How do you grip a surface that offers both greasy side chains and backbone groups in need of hydrogen bonds? That was the problem posed by our target, the nicotinamide-nucleotide amidohydrolase PncC from Alphaproteobacteria, where the site combined a strand edge, neighboring helices and several lysines. Every structure and binding effect here was predicted, and none was measured.

The target: MSLFKKTLNKLIKKNISVATVESCTGGLLASTFIKHTNASKIFKFGFITYSNESKIKFLKIKKNVLNKHGAVSYEVAKCMVENLYKIEKSLITISTTGIAGPKGGTINKPVGLIYIGLKYKFNTKIYKKRFKGTRIKIQKDVVKFIFNKINHLI

The starting binder, a 92-residue miniprotein: GDDDDDDELARAFFRLVRRLLREARRLRRESRGSRRRLRLVSAVIIVEANEDGEIRARLVLIYRDGSRRTRKPLEAVLRRRRGGPVLRFRRS

This is the structural model for those sequences.
């Protein structure tokens, strides 16, 4: 049984609800949940944001935070996942922000730099990771990382 | 097998997301001639799954004045079926 199926079955059995907000993964995180027929039992909402303005106006992230740290940052990933919880009170909320490539990297924030927010109940963890490969490989590896962390956490 | 069918649904969903984002970019370009407060500045895609096996995706338009609009023509339903996923767009 794959990591994804195992983790999803665990979430369903324990009735642990999930909501996602993703940027750099482009919907792949949500799609990984919804491809299983029983996902609706625990997967509440997936949100896909692609601009600072959507983060400001939809997620209510302060413009100052985005200006100071940039969208690809610990601070913004934390705001994304915590402000998502304010919108959808799921037991698990997940955020992704980063540079999946092939373009968009800088010397300080290279291609493959991804921040992941994972909030379970009252605890929020932000992961800073560097992934390698093509855009789709990076996106897939981010999703795999997230499912591994969820499976370990629950 | 079942894994191939699940991958097909995920791929169809990914194509749907890209199509909605293309629409958002097009609408933003068309709004550039509008008064500043009426300009479209961004969008969010909201995805829901229900027990009927439907995946609903809708594009929520975000304007410069902070207002948000959900429009039925930017709403799509993706349903798991025998023979593969079926995609339908809702029109106004």
């Amino acid at each position: 049984m794959s990591l994804f199926k195992k983790t999803l079955n665990k979430l369903i059995k324990k009735n642990i609800s999930v909501a996602t907000v993703e940027s750099c993964t482009g919907g792949l995180l949500a799609s990984t949940f919804i491809k299983h027929t029983n996902a609706s039992k625990i997967f509440k909402f997936g949100f896909i944001t692609y601009s600072n303005e959507s983060k400001i106006k939809f997620l209510k992230i302060k413009k100052n935070v985005l200006n100071k740290h940039g969208a690809v940052s610990y601070e913004v990933a934390k705001c994304m996942v915590e402000n998502l919880y304010k919108i959808e009170k799921s037991l698990i909320t997940i955020s992704t922000t980063g540079i999946a490539g092939p373009k968009g990297g800088t010397i300080n924030k290279p291609v493959g730099l991804i921040y992941i927010g994972l909030k379970y109940k009252f605890n929020t963890k932000i992961y800073k990771k560097r992934f390698k490969g093509t855009r789709i490989k990076i996106q897939k590896d981010v999703v795999k990382f997230i499912f591994n962390k969820i499976n370990h956490l629950i | 097998g079942d894994d191939d069918d699940d991958d097909e649904l995920a791929r169809a969903f990914f194509r749907l997301v890209r199509r909605l984002l293309r629409e958002a970019r097009r609408l933003r370009r068309e709004s550039r001639g509008s008064r500043r407060r009426l300009r479209l500045v961004s969008a969010v895609i909201i995805v829901e799954a229900n027990e009927d096996g439907e995946i609903r995706a809708r594009l929520v338009l975000i304007y410069r004045d902070g207002s948000r609009r959900t429009r039925k023509p930017l709403e799509a339903v993706l349903r798991r079926r025998r023979g593969g996923p079926v995609l339908r767009f809702r029109r106004s």

In the starting model, the binder's first strand paired with the target's backbone at Gly46 and Ile48. Alongside it, the binder's first helix laid Phe13 and Phe14 against the target between Gly27 and Ile34.

## Variant 1

In the model, D6N+F14K+V47L+R80E left the binder worse at binding than the start. The binder's Phe14 had covered the target's Gly27 and Leu28, whereas lysine only grazed Leu28. Glu80 lacked the old arginine's hydrogen bond to the target's Lys35 backbone, although Leu47 preserved the strand pairing. Either loss may have mattered.

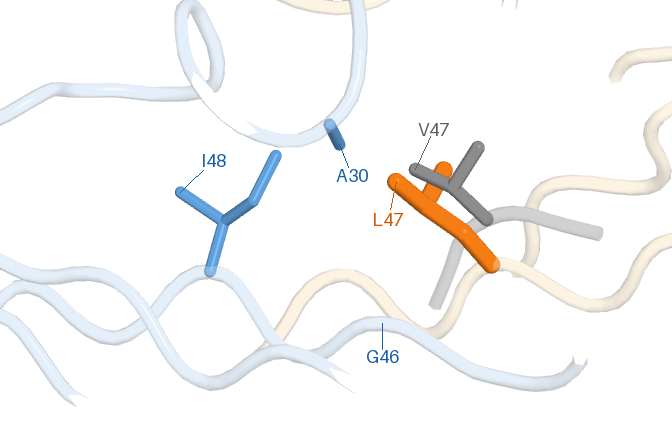
V47L beside target Ala30, Gly46 and Ile48, with the old side chain gray, the new one orange and target residues blue. Throughout, dashed lines are the polar contacts of just the one model drawn; the text follows the consensus of the predictions, so the two can differ.

## Variant 2

D3W+V17Y+S42Y+N50T was predicted to make the binder less potent than the start. The binder's Tyr42 spread across the target's Glu53, Ser54, Lys57 and Phe58, but gave up serine's hydrogen bond to Ser51. The pose shifted, and the binder's Phe13 and Phe14 lost part of their packing. Perhaps the added bulk displaced the helix.

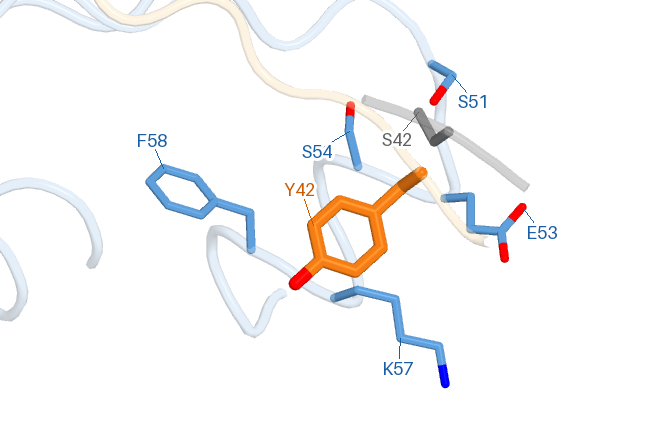
S42Y with target Ser51, Glu53, Ser54, Lys57 and Phe58.

## Variant 3

For predicted binding, D3W+L9Y+I45L+I55W was strongly unfavorable. No reliable pose emerged, so we had no new contacts to read. Previously, the binder's Ile45 had paired with the target's Ile48, and its Ile55 had rested on the target's Ile34. Crowding by the new aromatic rings was one possibility.

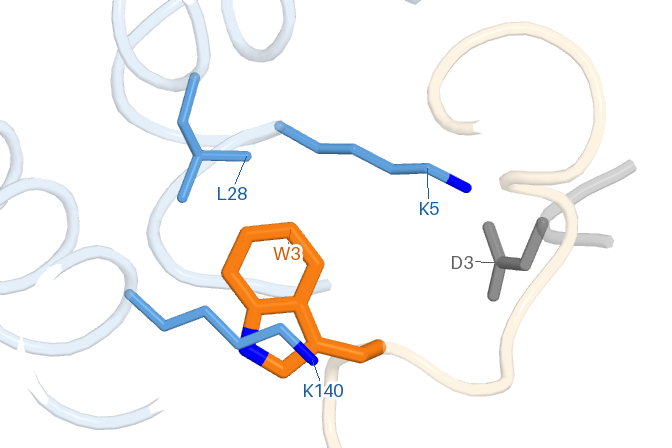
D3W, laid onto the earlier design's pose, with target Lys5, Leu28 and Lys140.

## Variant 4

D7Y+V17Q+L21S+I62E appeared to impair modelled binding. The binder's Gln17 hydrogen-bonded to the target's Gly26 backbone, and its Glu62 formed a salt bridge with the target's Lys57. But the helix gave up packing from positions 17 and 21 onto the target's Ile48 and Tyr50, and its phenylalanines lost contacts too. The new polar bonds apparently did not repay that loss.

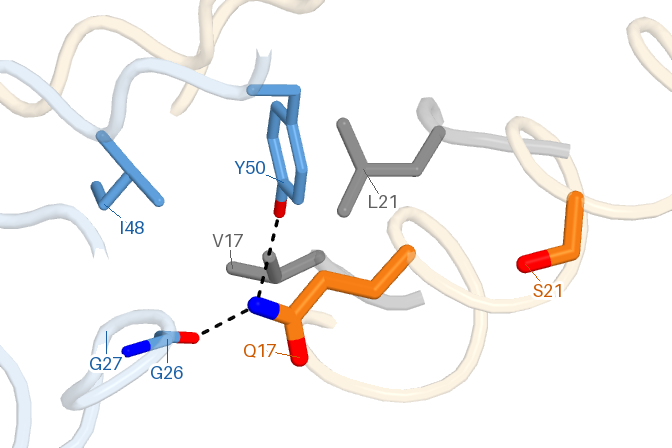
V17Q and L21S with target Gly26, Gly27, Ile48 and Tyr50.

## Variant 5

In the model, R11E+F14L+V44S+R68I left the binder far better at binding than the start. Like the valine before it, the binder's Ser44 packed on the target's Phe47 and Thr49, but it also hydrogen-bonded to Thr49 and Ser54. A small hydroxyl plausibly suited this partly polar spot.

The binder's Ile68 packed on the target's Lys57 and Phe58, removing a positive charge that had sat near Lys60. On the helix, Leu14 met the target's Leu28 and Ser31, while Glu11 made no lasting contact. We could not divide the credit, and all four mutations were carried forward in the best design so far.

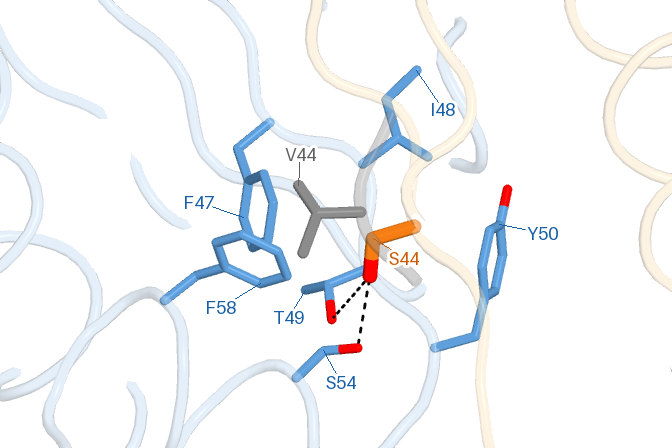
V44S among target Phe47, Ile48, Thr49, Tyr50, Ser54 and Phe58.

## Variant 6

D7E+A10P+A49S+R80H was predicted to make the binder less potent than the best design so far. The binder's Glu7 dropped aspartate's salt bridge to the target's Lys35, and Ser49 lost the backbone pairing with the target's Lys44. Pro10 may also have strained the binder's helix. His80 gained contacts along the target's Ile34 to Thr37, apparently without compensating.

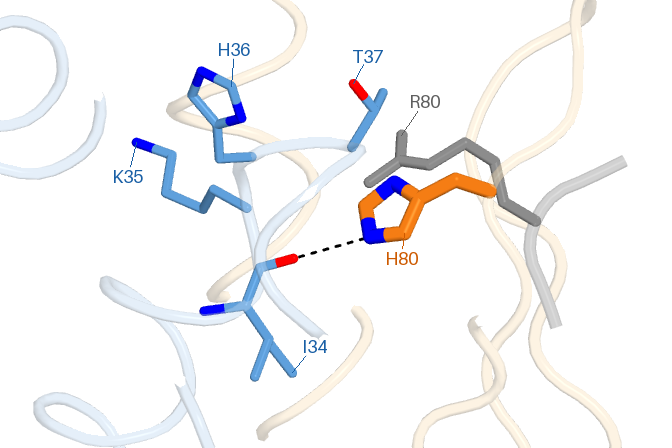
R80H with target Ile34, Lys35, His36 and Thr37.

## Variant 7

The predicted effect of V17I+E48T+N50H+I55Q was strongly unfavorable. Locally, little looked amiss: the binder's Ile17 packed on the target's Ile48, and its Gln55 added a hydrogen bond to the target's Ile34 backbone. Elsewhere, the binder's Ala10, Phe13 and Ser44 lost some packing, but the contacts did not explain so large a drop.

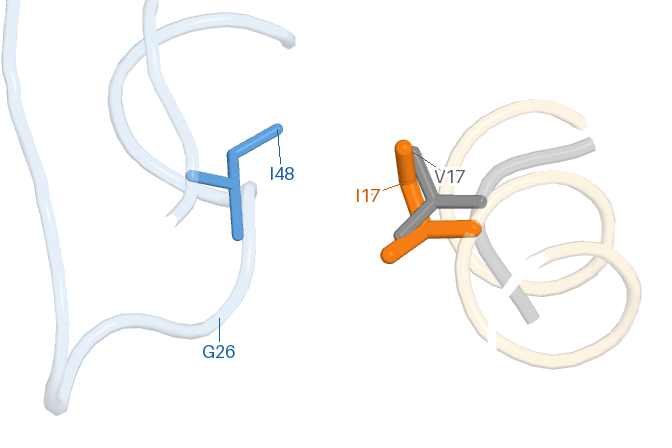
V17I near target Gly26 and Ile48.

## Variant 8

F13L alone appeared to impair modelled binding. The binder's phenylalanine had spanned the target's Ala30, Ser31 and Ile34, and leucine no longer reached Ala30. The salt bridge from binder Asp7 to target Lys35 also disappeared. This shallow helical surface probably needed the breadth of the ring.

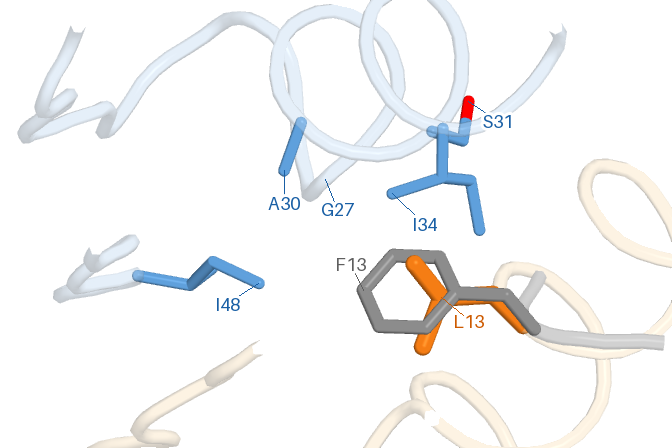
F13L with target Gly27, Ala30, Ser31, Ile34 and Ile48.

## Variant 9

In the model, L14E+V17L+S42H+V47T left the binder far worse at binding, with no dependable pose. The mutations put a charge where the binder's Leu14 had met the target's Leu28, and replaced the serine that bonded to the target's Ser51 and Ser54. They also made position 47, over the target's Gly46, more polar. Any of these might have contributed.

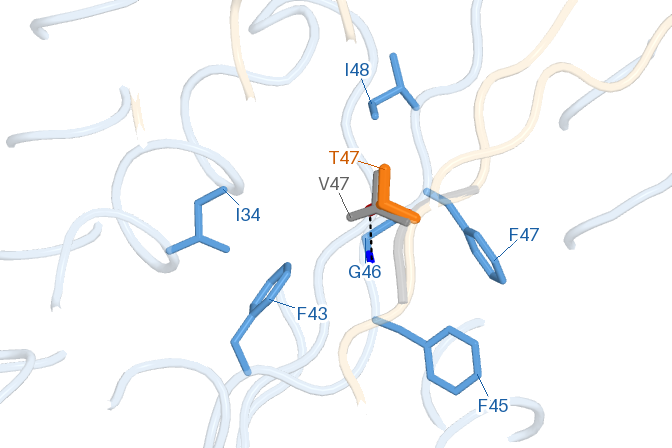
V47T with target Ile34, Phe43, Phe45, Gly46, Phe47 and Ile48.

## Variant 10

A49V was predicted to make the binder more potent than the best design so far. Like alanine, valine packed on the target's Ser40 and Phe43 and paired with its Lys44 backbone. Valine favors strands and offers more nonpolar surface, so it may have steadied this end of the pairing. Elsewhere, the binder's Asp6 took up a backbone hydrogen bond with the target's Lys35, while its Arg80 lost one. We carried A49V forward.

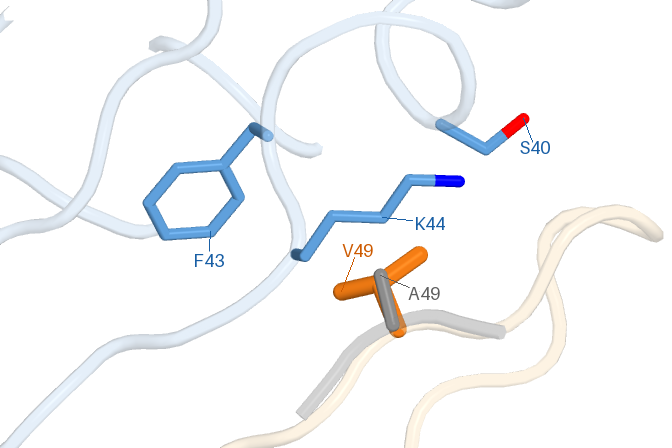
A49V against target Ser40, Phe43 and Lys44.

## Variant 11

For predicted binding, L14R+I45V+V49A+V60D was strongly unfavorable. The binder's Arg14 only brushed the target's Leu28 and Ser31, where leucine had packed, and Asp60 set a charge against the target's Phe58. Returning to Ala49 undid the previous gain, and the pairing with the target's Lys44 was lost. The damage was probably shared.

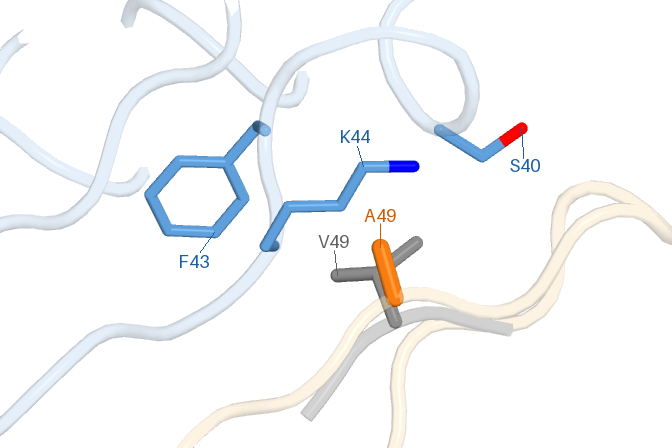
V49A beside target Ser40, Phe43 and Lys44.

## Variant 12

I55A appeared to impair modelled binding. This position on the binder's second strand still touched the target's Ile34, so no lost contact explained the result. Alanine presumably covered that side chain less fully, or gave the binder's own fold less support.

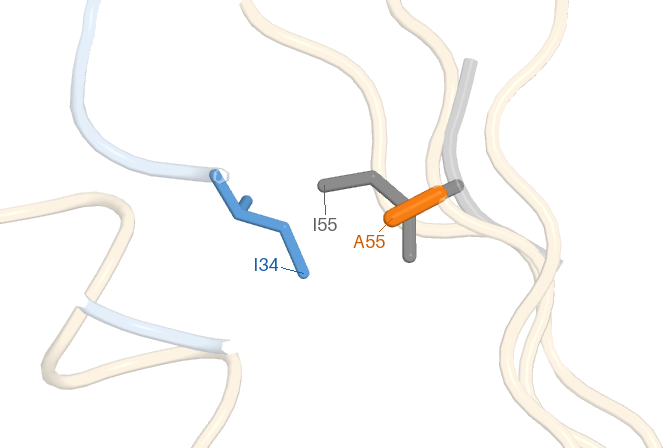
I55A next to target Ile34.

## Variant 13

In the model, D5E+F13M+L14I+V47K left the binder far worse at binding, and no trustworthy pose remained. The binder's Phe13 and Leu14, which had shared the target's Gly27 and Ser31, both changed shape. Lysine also replaced the compact valine over the target's Gly46. A long, charged side chain would probably fit poorly there, though it was never tested alone.

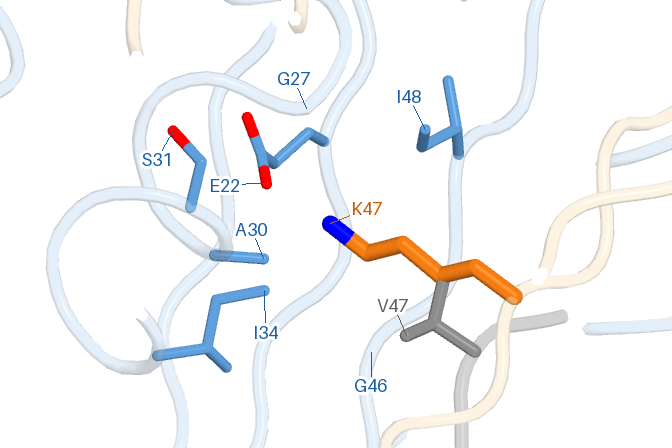
V47K with target Glu22, Gly27, Ala30, Ser31, Ile34, Gly46 and Ile48.

## Variant 14

V60I was predicted to leave the binder about as potent as the best design so far. Valine, on the binder's second strand, had packed on the target's Phe58, while isoleucine made no persistent contact. That touch seemed dispensable, perhaps because the binder's Ser44, Ile62 and Ile68 also reached the ring. We kept valine.

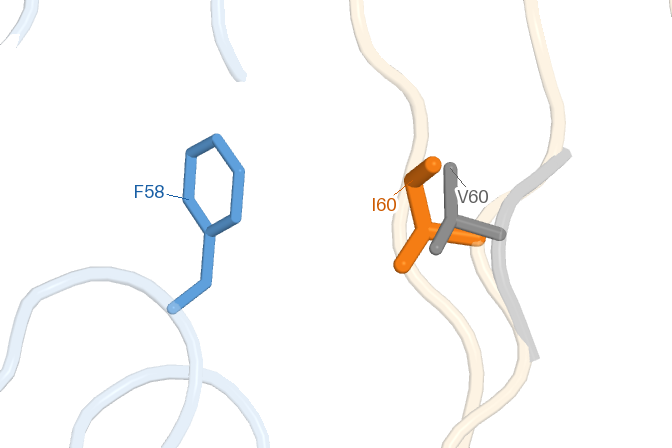
V60I near target Phe58.

## Variant 15

The predicted effect of I45A was strongly unfavorable, and the model could no longer place the binder with confidence. The binder's Ile45 had both paired with the backbone of the target's Ile48 and packed against that residue. Alanine can make the same backbone bonds, so the branched side chain probably held the strand in place.

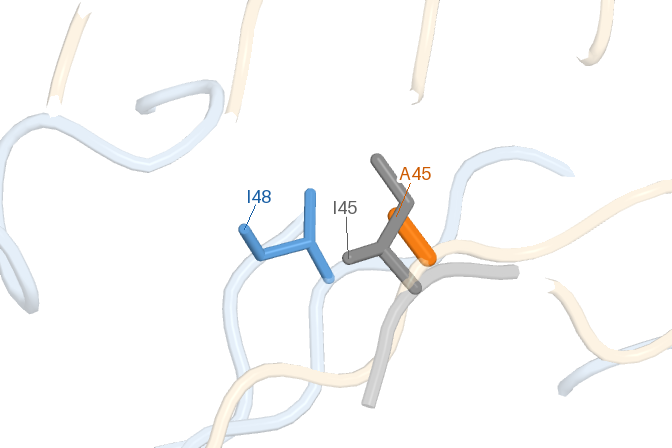
I45A, laid onto the earlier design's pose, with target Ile48.

## What this target wanted

The best design overall was variant 10, carrying R11E+F14L+V44S+A49V+R68I. Its predicted binding was far better than the start's, and its interface was modelled with confidence.

The final sequence: GDDDDDDELAEAFLRLVRRLLREARRLRRESRGSRRRLRLVSASIIVEVNEDGEIRARLVLIYRDGSIRTRKPLEAVLRRRRGGPVLRFRRS

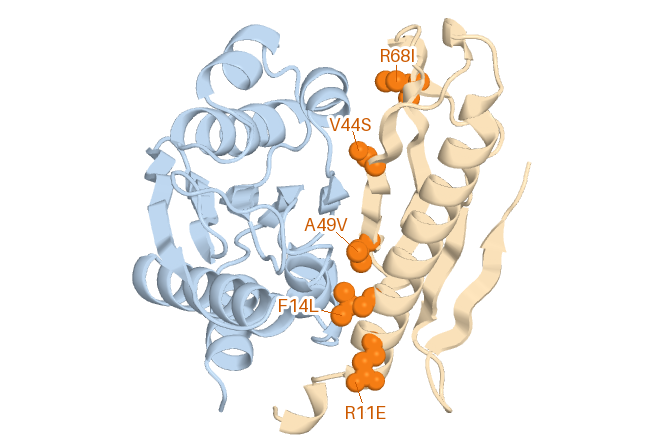
The final complex, with the target pale blue, the binder pale orange and the side chains that differ from the start as orange spheres.

The predictions favored a binder strand paired with the target's Lys44, Gly46 and Ile48, using branched, nonpolar Val49, Val47 and Ile45. They also favored the binder's broad Phe13 over the target's Ala30 to Ile34, and its Ile55 against Ile34. Single mutations supported the choices at 13, 45, 49 and 55.

On less direct evidence, they favored serines at binder positions 42 and 44, facing the target's Thr49, Ser51 and Ser54. Nonpolar side chains at binder positions 14, 17, 21 and 68, and an acidic N-terminal stretch near the target's Lys5 and Lys35, completed the interface.

The changes to avoid, by these predictions, were shrinking binder residues 13, 45 or 55. Charges at 14 or 47, bulky rings at 42 and proline at 10 also appeared only in poorer variants, though always alongside other mutations.